A minibinder for a DUF2262 domain-containing protein

Our target is a DUF2262 domain-containing protein from Methanobrevibacter arboriphilus.

Here is the target sequence: MDLFINILENHHISDNIFEDIVRIIKFVEENKSMIQETLFKDDILELAEDITSSATLLECASDECYILDDGSKVYFPITKDDFFNSLYIESLTINFNKNNNSFIELILLNNPDYFNGSYFIINIDENSNIKFIGLED

And here is the starting minibinder: MRDLRIRNDDPKSREAFLAALRAALEEGKRKLEALAGEPDPKLVEFRITVIDDGSPPEYEVEVEVRR

Backbone model:
Amino acid sequence: MDLFINILENHHISDNIFEDIVRIIKFVEENKSMIQETLFKDDILELAEDITSSATLLECASDECYILDDGSKVYFPITKDDFFNSLYIESLTINFNKNNNSFIELILLNNPDYFNGSYFIINIDENSNIKFIGLED
Amino acid sequence: MRDLRIRNDDPKSREAFLAALRAALEEGKRKLEALAGEPDPKLVEFRITVIDDGSPPEYEVEVEVRR
């Protein structure tokens, strides 16, 4: 995991920046469920299964089973709990503008890699509004 | 979703992270002092990489000033 802290268009590092960074990290950790729910849209489980079904099919007696490039075994159906448990934070970026207001970007990946290296972008604005931006490759 | 590798509930891991963050901010301050009298930079970027290889987590720190 990478943590990025960006000070934009400013000559000065705020005296409160350390406390602000710690508070933001705590906010992200405390709001994991809300972040996960924000991603659970637009038939995301169907998309995960569509992408995964292009992987190597194993002969499993009773279930559809695929081996991904990362060596993970994936059984269908991919459930909501499977999707949420697969998520991890690849990077957390905290941006401080010239007024010392913060906005945050999260990059999320999956393990198992249901989306073949595609990553989720979440923004958290200065008012703590969590927004799913998109799935990028 | 897995927890962040920054362990707020482990005093040693938390101390190591806070020390890395403080060191990064001091390096950024030194770099900005070297620009005294120059226009504000576009970006001061701090990158803190968590290295978790089964030992206590280590932190690598990079500070970049872009003009």

Every structure and binding outcome we discuss is computed by a model, and none is measured.

We begin with Arg47Lys, on the binder's first strand, which is expected to leave binding as it is. The arginine rests against the target's Phe4, while the lysine only grazes the target's Ile5 and Asn6. The contact with Phe4 seems to count for little here, and we keep the starting design.

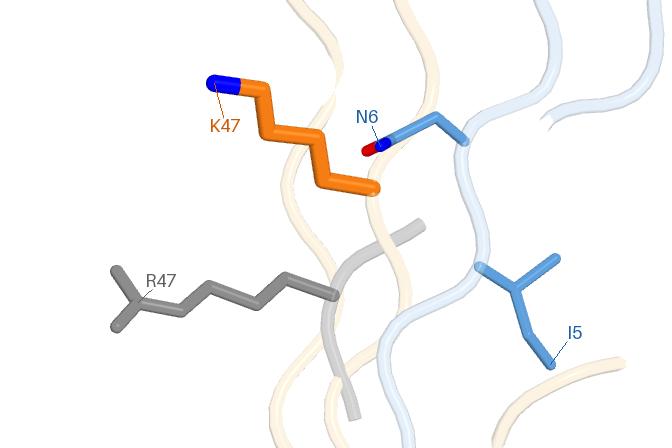
Arg47Lys, with the old side chain in gray, the new one in orange, and the target's Ile5 and Asn6 in blue. Each close-up shows one of several predicted models, with close polar atoms joined by dashes; the text goes by what most predictions agree on, which may be fewer bonds.

Ile6Arg, in the binder's N-terminal loop, produces predicted binding equivalent to that of the start. Isoleucine touches the target's Met1, and arginine finds no lasting partner. That small hydrophobic contact appears dispensable, but nothing is gained by dropping it, so Ile6 stays.

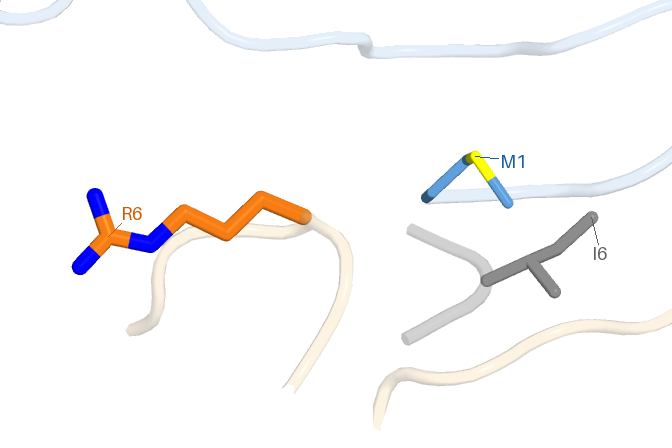
Ile6Arg in the binder, shown with the target's Met1.

With Asn8His, further along the same loop, the modelled complex is likely no different in strength from the starting one. Neither side chain keeps hold of the target. A backbone hydrogen bond appears elsewhere, between binder Val44 and target Glu9, without evident benefit, and we leave this mutation behind.

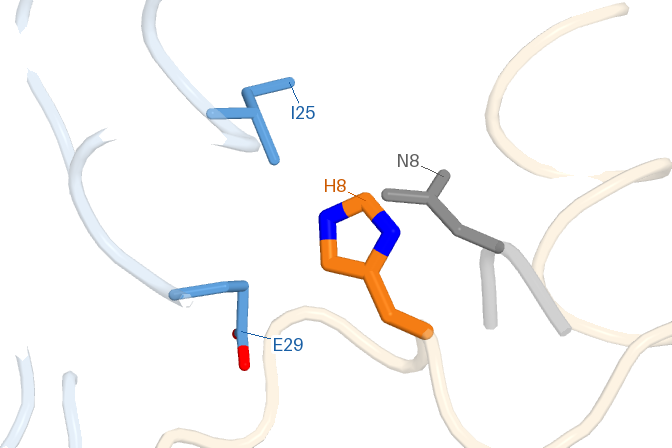
Asn8His in the binder, shown with the target's Ile25 and Glu29.

With Leu25Ile in the binder's helix, the target is predicted to be engaged better than by the starting design. Both side chains lie against the target's Ile17 and Phe18, so the local contacts don't explain the gain. Elsewhere, binder Met1 now touches target Ile89 and hydrogen-bonds through its backbone to target Gln36, while binder Arg2 bonds to the backbone of target Asn85. Perhaps isoleucine, which branches closer to the main chain, seats the binder a little differently. This becomes the best design so far.

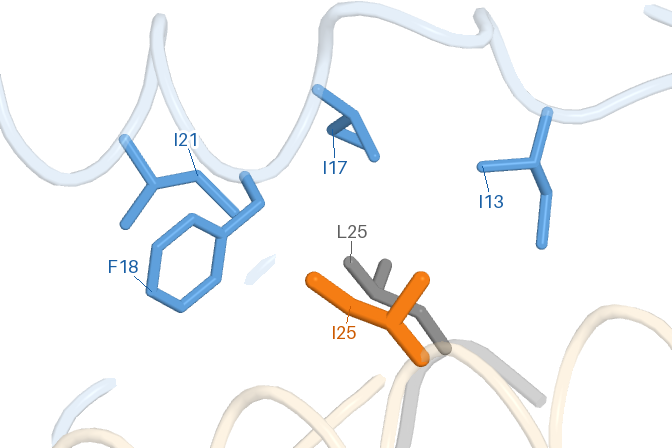
Leu25Ile in the binder, with the target's Ile13, Ile17, Phe18 and Ile21.

On that background we return to Arg47Lys, which is expected to leave binding unchanged. Here the arginine hydrogen-bonds to the target's Asn6. The lysine instead lies against the target's Asp2 and Phe4, forming a salt bridge with the aspartate. It looks like an even trade between polar interactions, and Arg47 remains.

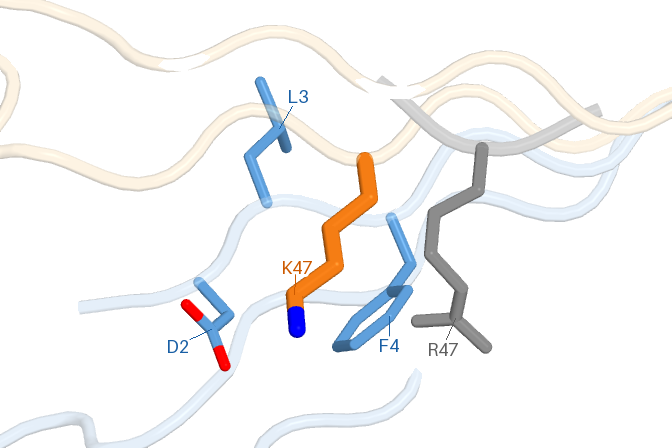
Arg47Lys in the binder, with the target's Asp2, Leu3 and Phe4.

Thr49Arg, on the same strand, produces tighter predicted binding than the best design so far. Threonine touches only the target's Phe4; arginine keeps that contact and reaches the target's Asp2 to form a salt bridge. Binder Lys42 also gains a backbone hydrogen bond with target Glu9, and binder Leu32 and Asp40 meet target Ile13 and His11, respectively. The longer side chain may help, as may these distant adjustments, so we can't simply credit the charge. We carry Thr49Arg forward alongside Leu25Ile.

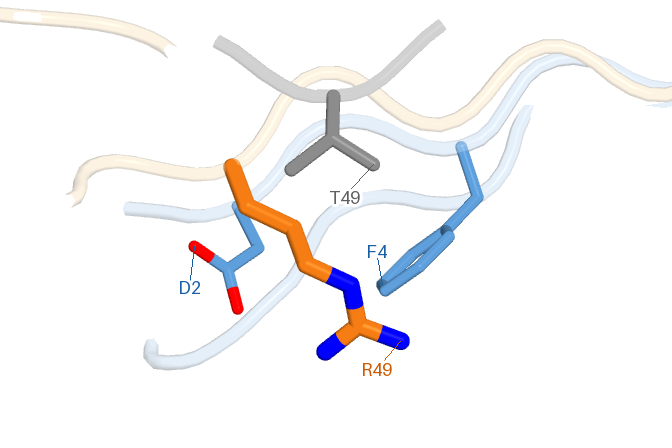
Thr49Arg in the binder, with the target's Asp2 and Phe4.

The modelled complex bearing Leu4Glu, in the binder's N-terminal loop, is likely looser than with the best design so far. Leucine nestles among the target's Met1, Glu29 and Ile89. Glutamate holds none of them, the binder shifts, and binder Met1 loses the target's Lys32, Ile35 and Gln36. A carboxylate is plausibly unwelcome between hydrophobic groups and another acid. We keep Leu4.

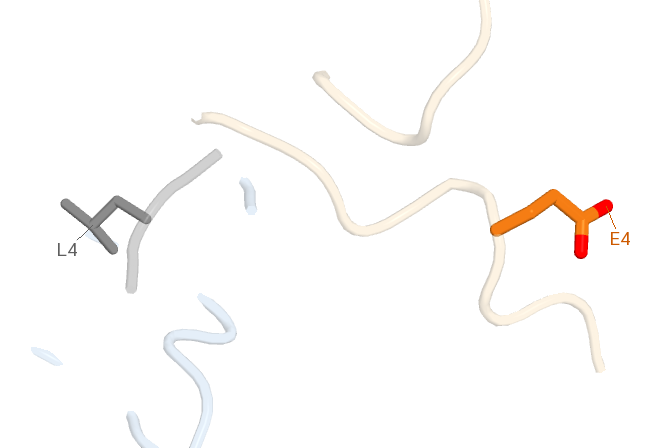
Leu4Glu in the binder, with no target residue near enough to be drawn.

With Phe17Tyr in the helix, the binder is predicted to engage the target less well than the best design so far. Phenylalanine sits against the target's Leu3 and Ile25, whereas tyrosine makes no stable contact. Along the helix, binder Leu21 loses target Ile21, and binder Ile25 loses target Ile17. The only addition is a hydroxyl, which probably costs too much to bury on this nonpolar surface. Phe17 stays.

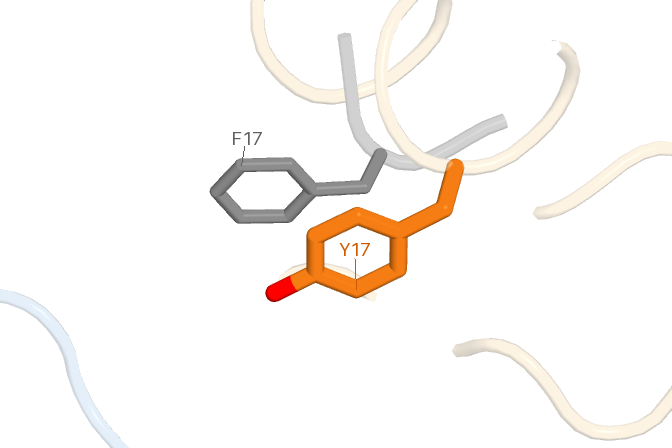
Phe17Tyr in the binder, with no target residue within drawing distance.

Val50Lys, on the binder's first strand, is expected to make little difference to binding. Valine's backbone hydrogen-bonds to the target's Asp2, and lysine has no persistent contact. The valine side chain wasn't the part making that bond, which may be why the swap is tolerated. We don't take it forward.

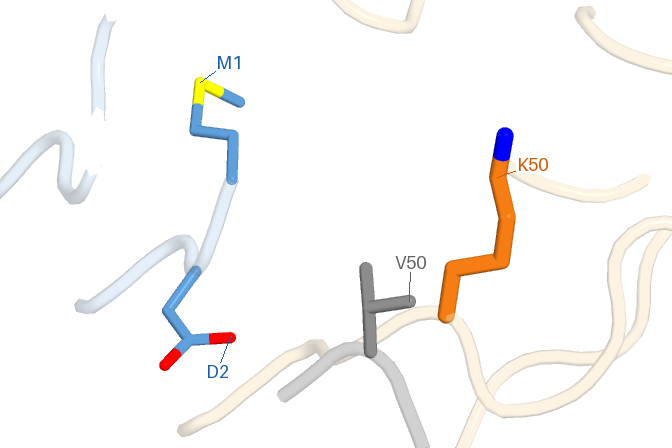
Val50Lys in the binder, with the target's Met1 and Asp2.

Leu32Gln, in the binder's helix, produces looser predicted binding than the best design so far. Leucine leans on the target's Ile13. Glutamine touches the target's His12 and Ile13 and hydrogen-bonds to the backbone of its His11 and Ile13, while binder Asp40 loses touch with that His11. Notice that new hydrogen bonds need not be a net gain. An amide must shed water to make them, and here they may not repay the loss of a hydrophobic side chain. We retain Leu32.

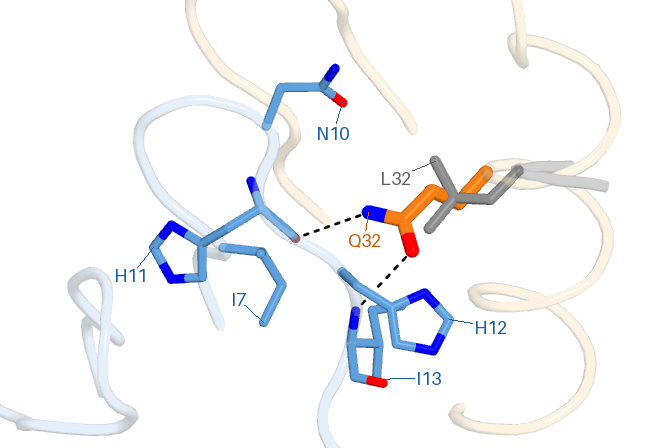
Leu32Gln in the binder, with target residues including His11, His12 and Ile13.

When the binder carries Phe17Arg, the modelled complex is likely far looser than with the best design so far. The ring's contacts with target Leu3 and Ile25 vanish, and arginine settles on nothing in their place. The binder moves, and its Met1 comes away from the target's Lys32, Ile35 and Gln36. A salt bridge forms between binder Lys29 and target Asp15, but it apparently can't offset putting a charge at a hydrophobic patch. We set this design aside.

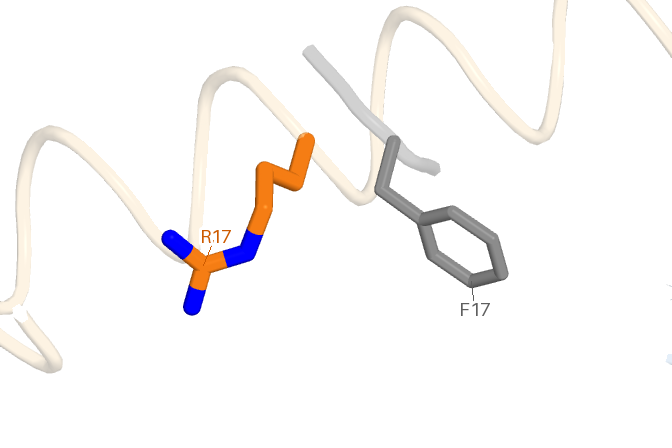
Phe17Arg in the binder, with no target residue close enough to show.

With Arg2Tyr near the binder's N-terminus, the target is predicted to be held less well than by the best design so far. Arg2 hydrogen-bonds to the backbone of target Asn85 and Asn111, pairs its own backbone with target Leu87, and lies against target Tyr88 and Asn111. Tyrosine touches only target Lys32, and binder Met1 loses its hold on target Lys32, Ile35 and Gln36. Arginine's reach and hydrogen-bond donors probably help pin down this whole end of the chain, and we keep it.

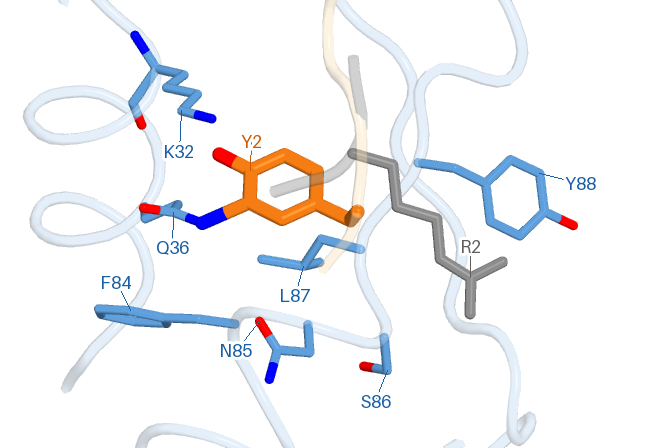
Arg2Tyr in the binder, with target residues including Lys32, Asn85, Leu87 and Tyr88.

Phe17Ile, back in the helix, is expected to weaken binding greatly. Isoleucine is hydrophobic, yet it fails to maintain phenylalanine's contacts with the target's Leu3 and Ile25. Taken with tyrosine and arginine, this suggests that the site needs both the reach and the nonpolar face of a phenyl ring. Phe17 stays in place.

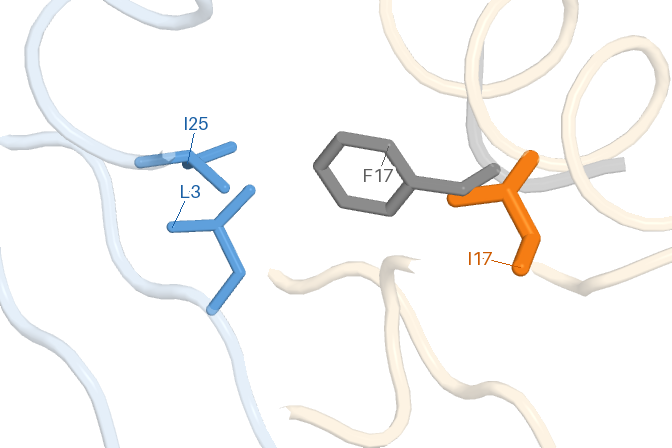
Phe17Ile in the binder, with the target's Leu3 and Ile25.

Phe46Ile, on the binder's first strand, produces tighter predicted binding than the best design so far. Both residues touch the target's Ile5 and pair with its backbone, although isoleucine gives up a contact with target Ile7. Meanwhile binder Val44 reaches target Ile13, binder Arg5 meets target Met1, and binder Arg47 forms a salt bridge with target Asp2. Beta-branched residues favor strands, and the smaller side chain may let its neighbors settle closer. We add Phe46Ile to the mutations we carry.

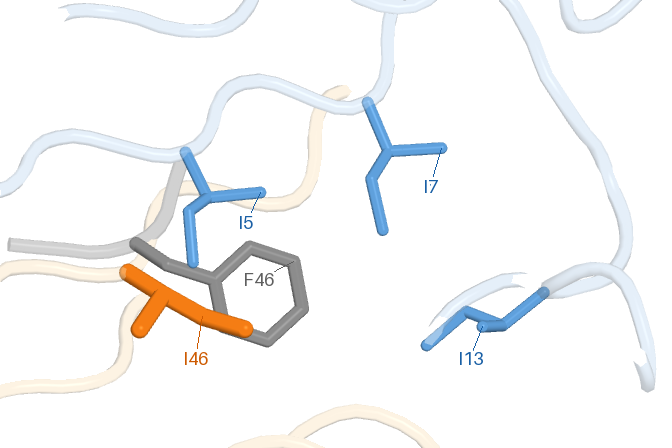
Phe46Ile in the binder, with the target's Ile5, Ile7 and Ile13.

The modelled complex with Leu43Glu, on that same strand, is likely looser than with the best design so far. Leucine rests on the target's Asn6, while glutamate ends up beside the target's Glu9, acid next to acid. The binder shifts and the backbone pairing changes: binder Lys42 lets go of target Glu9, and binder Val44 switches from target Ile7 to Glu9. Charge repulsion and this slipped pairing could both contribute. We stay with Leu43.

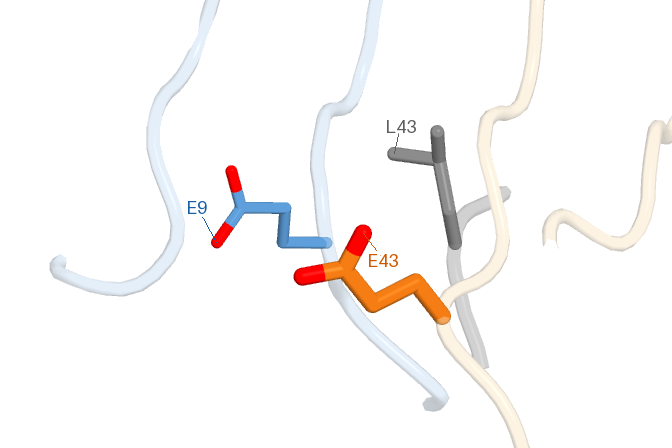
Leu43Glu in the binder, with the target's Glu9.

With Asn8Leu in the N-terminal loop, the binder is predicted to engage the target better than the best design so far. On this background asparagine hydrogen-bonds to the target's Glu29. Leucine instead lies against the target's Ile25 and Lys26, and Glu29 takes a hydrogen bond from the backbone of binder Leu4. The likely benefit is more nonpolar contact while the glutamate still has a partner, even though binder Asp3 now sits near its negative charge. We carry Asn8Leu forward.

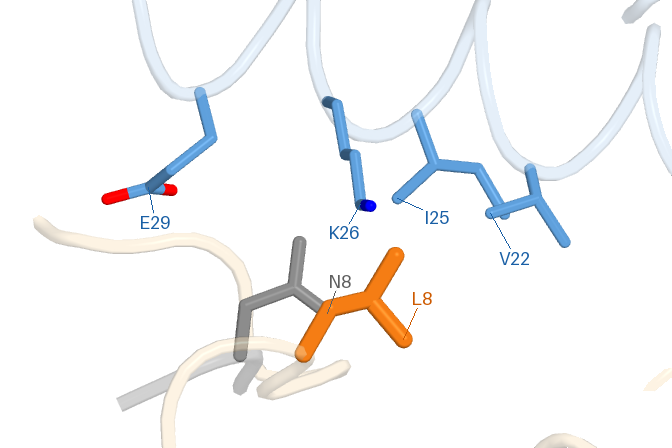
Asn8Leu in the binder, with the target's Val22, Ile25, Lys26 and Glu29.

Arg49Glu, on the binder's first strand, is expected to leave binding about where it is. The salt bridge with the target's Asp2 gives way to like charges side by side, and binder Pro41 moves from target Leu8 to target Glu9, Asn10 and His11. The local contacts don't explain this tolerance. The salt bridge may be worth little, or the changes around the proline may compensate. Arg49 remains.

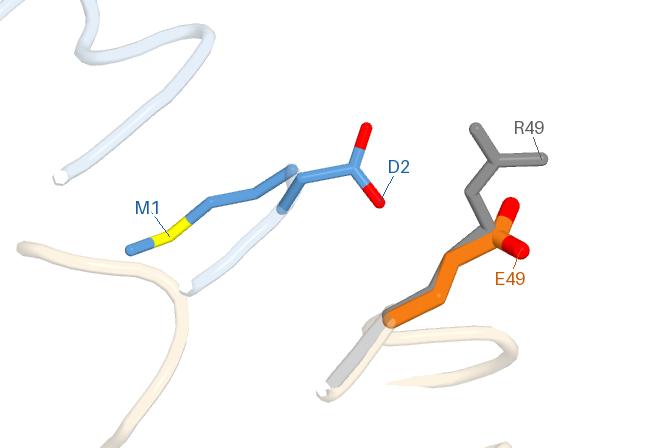
Arg49Glu in the binder, with the target's Met1 and Asp2.

The best design overall is therefore Asn8Leu/Leu25Ile/Phe46Ile/Thr49Arg. It is predicted to bind far better than the start, and its interface is modelled with confidence.

Here is its sequence: MRDLRIRLDDPKSREAFLAALRAAIEEGKRKLEALAGEPDPKLVEIRIRVIDDGSPPEYEVEVEVRR

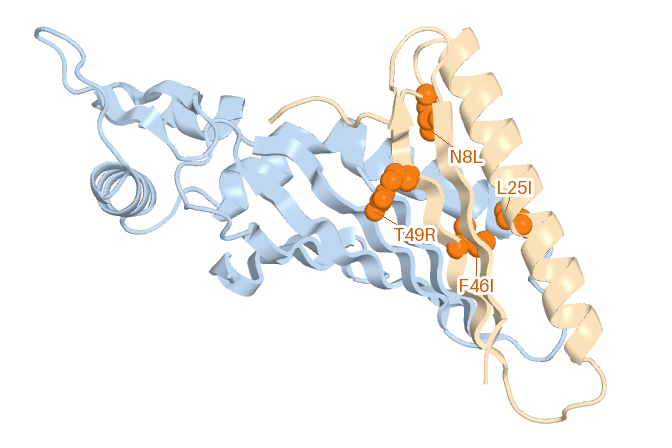
The whole final complex, with the target in pale blue, the binder in pale orange, and the side chains that differ from the start as orange spheres.

So what does this target want? The predictions favor a binder strand that pairs with the target's N-terminal strand, through the backbones of binder Lys42, Val44, Ile46, Ile48 and Val50. Along it, isoleucine is preferred to phenylalanine at 46. Arginine is preferred to threonine at 49, though positive charge doesn't seem essential there, and positions 47 and 50 tolerate lysine.

They also favor a hydrophobic face on the binder's helix, with Phe17 above all, against target Leu3 and Ile25. Isoleucine suits binder position 25, against target Ile17 and Phe18, and leucine suits position 32. In the binder's N-terminal loop, they favor Arg2 for its hydrogen bonds to the target's backbone, a well-seated Met1, and leucines at 4 and 8.

The changes to avoid in the binder, according to these predictions, are acids at 4 and 43, tyrosine at 2, a polar amide at 32, and a smaller, more polar or charged replacement for the phenyl ring at 17.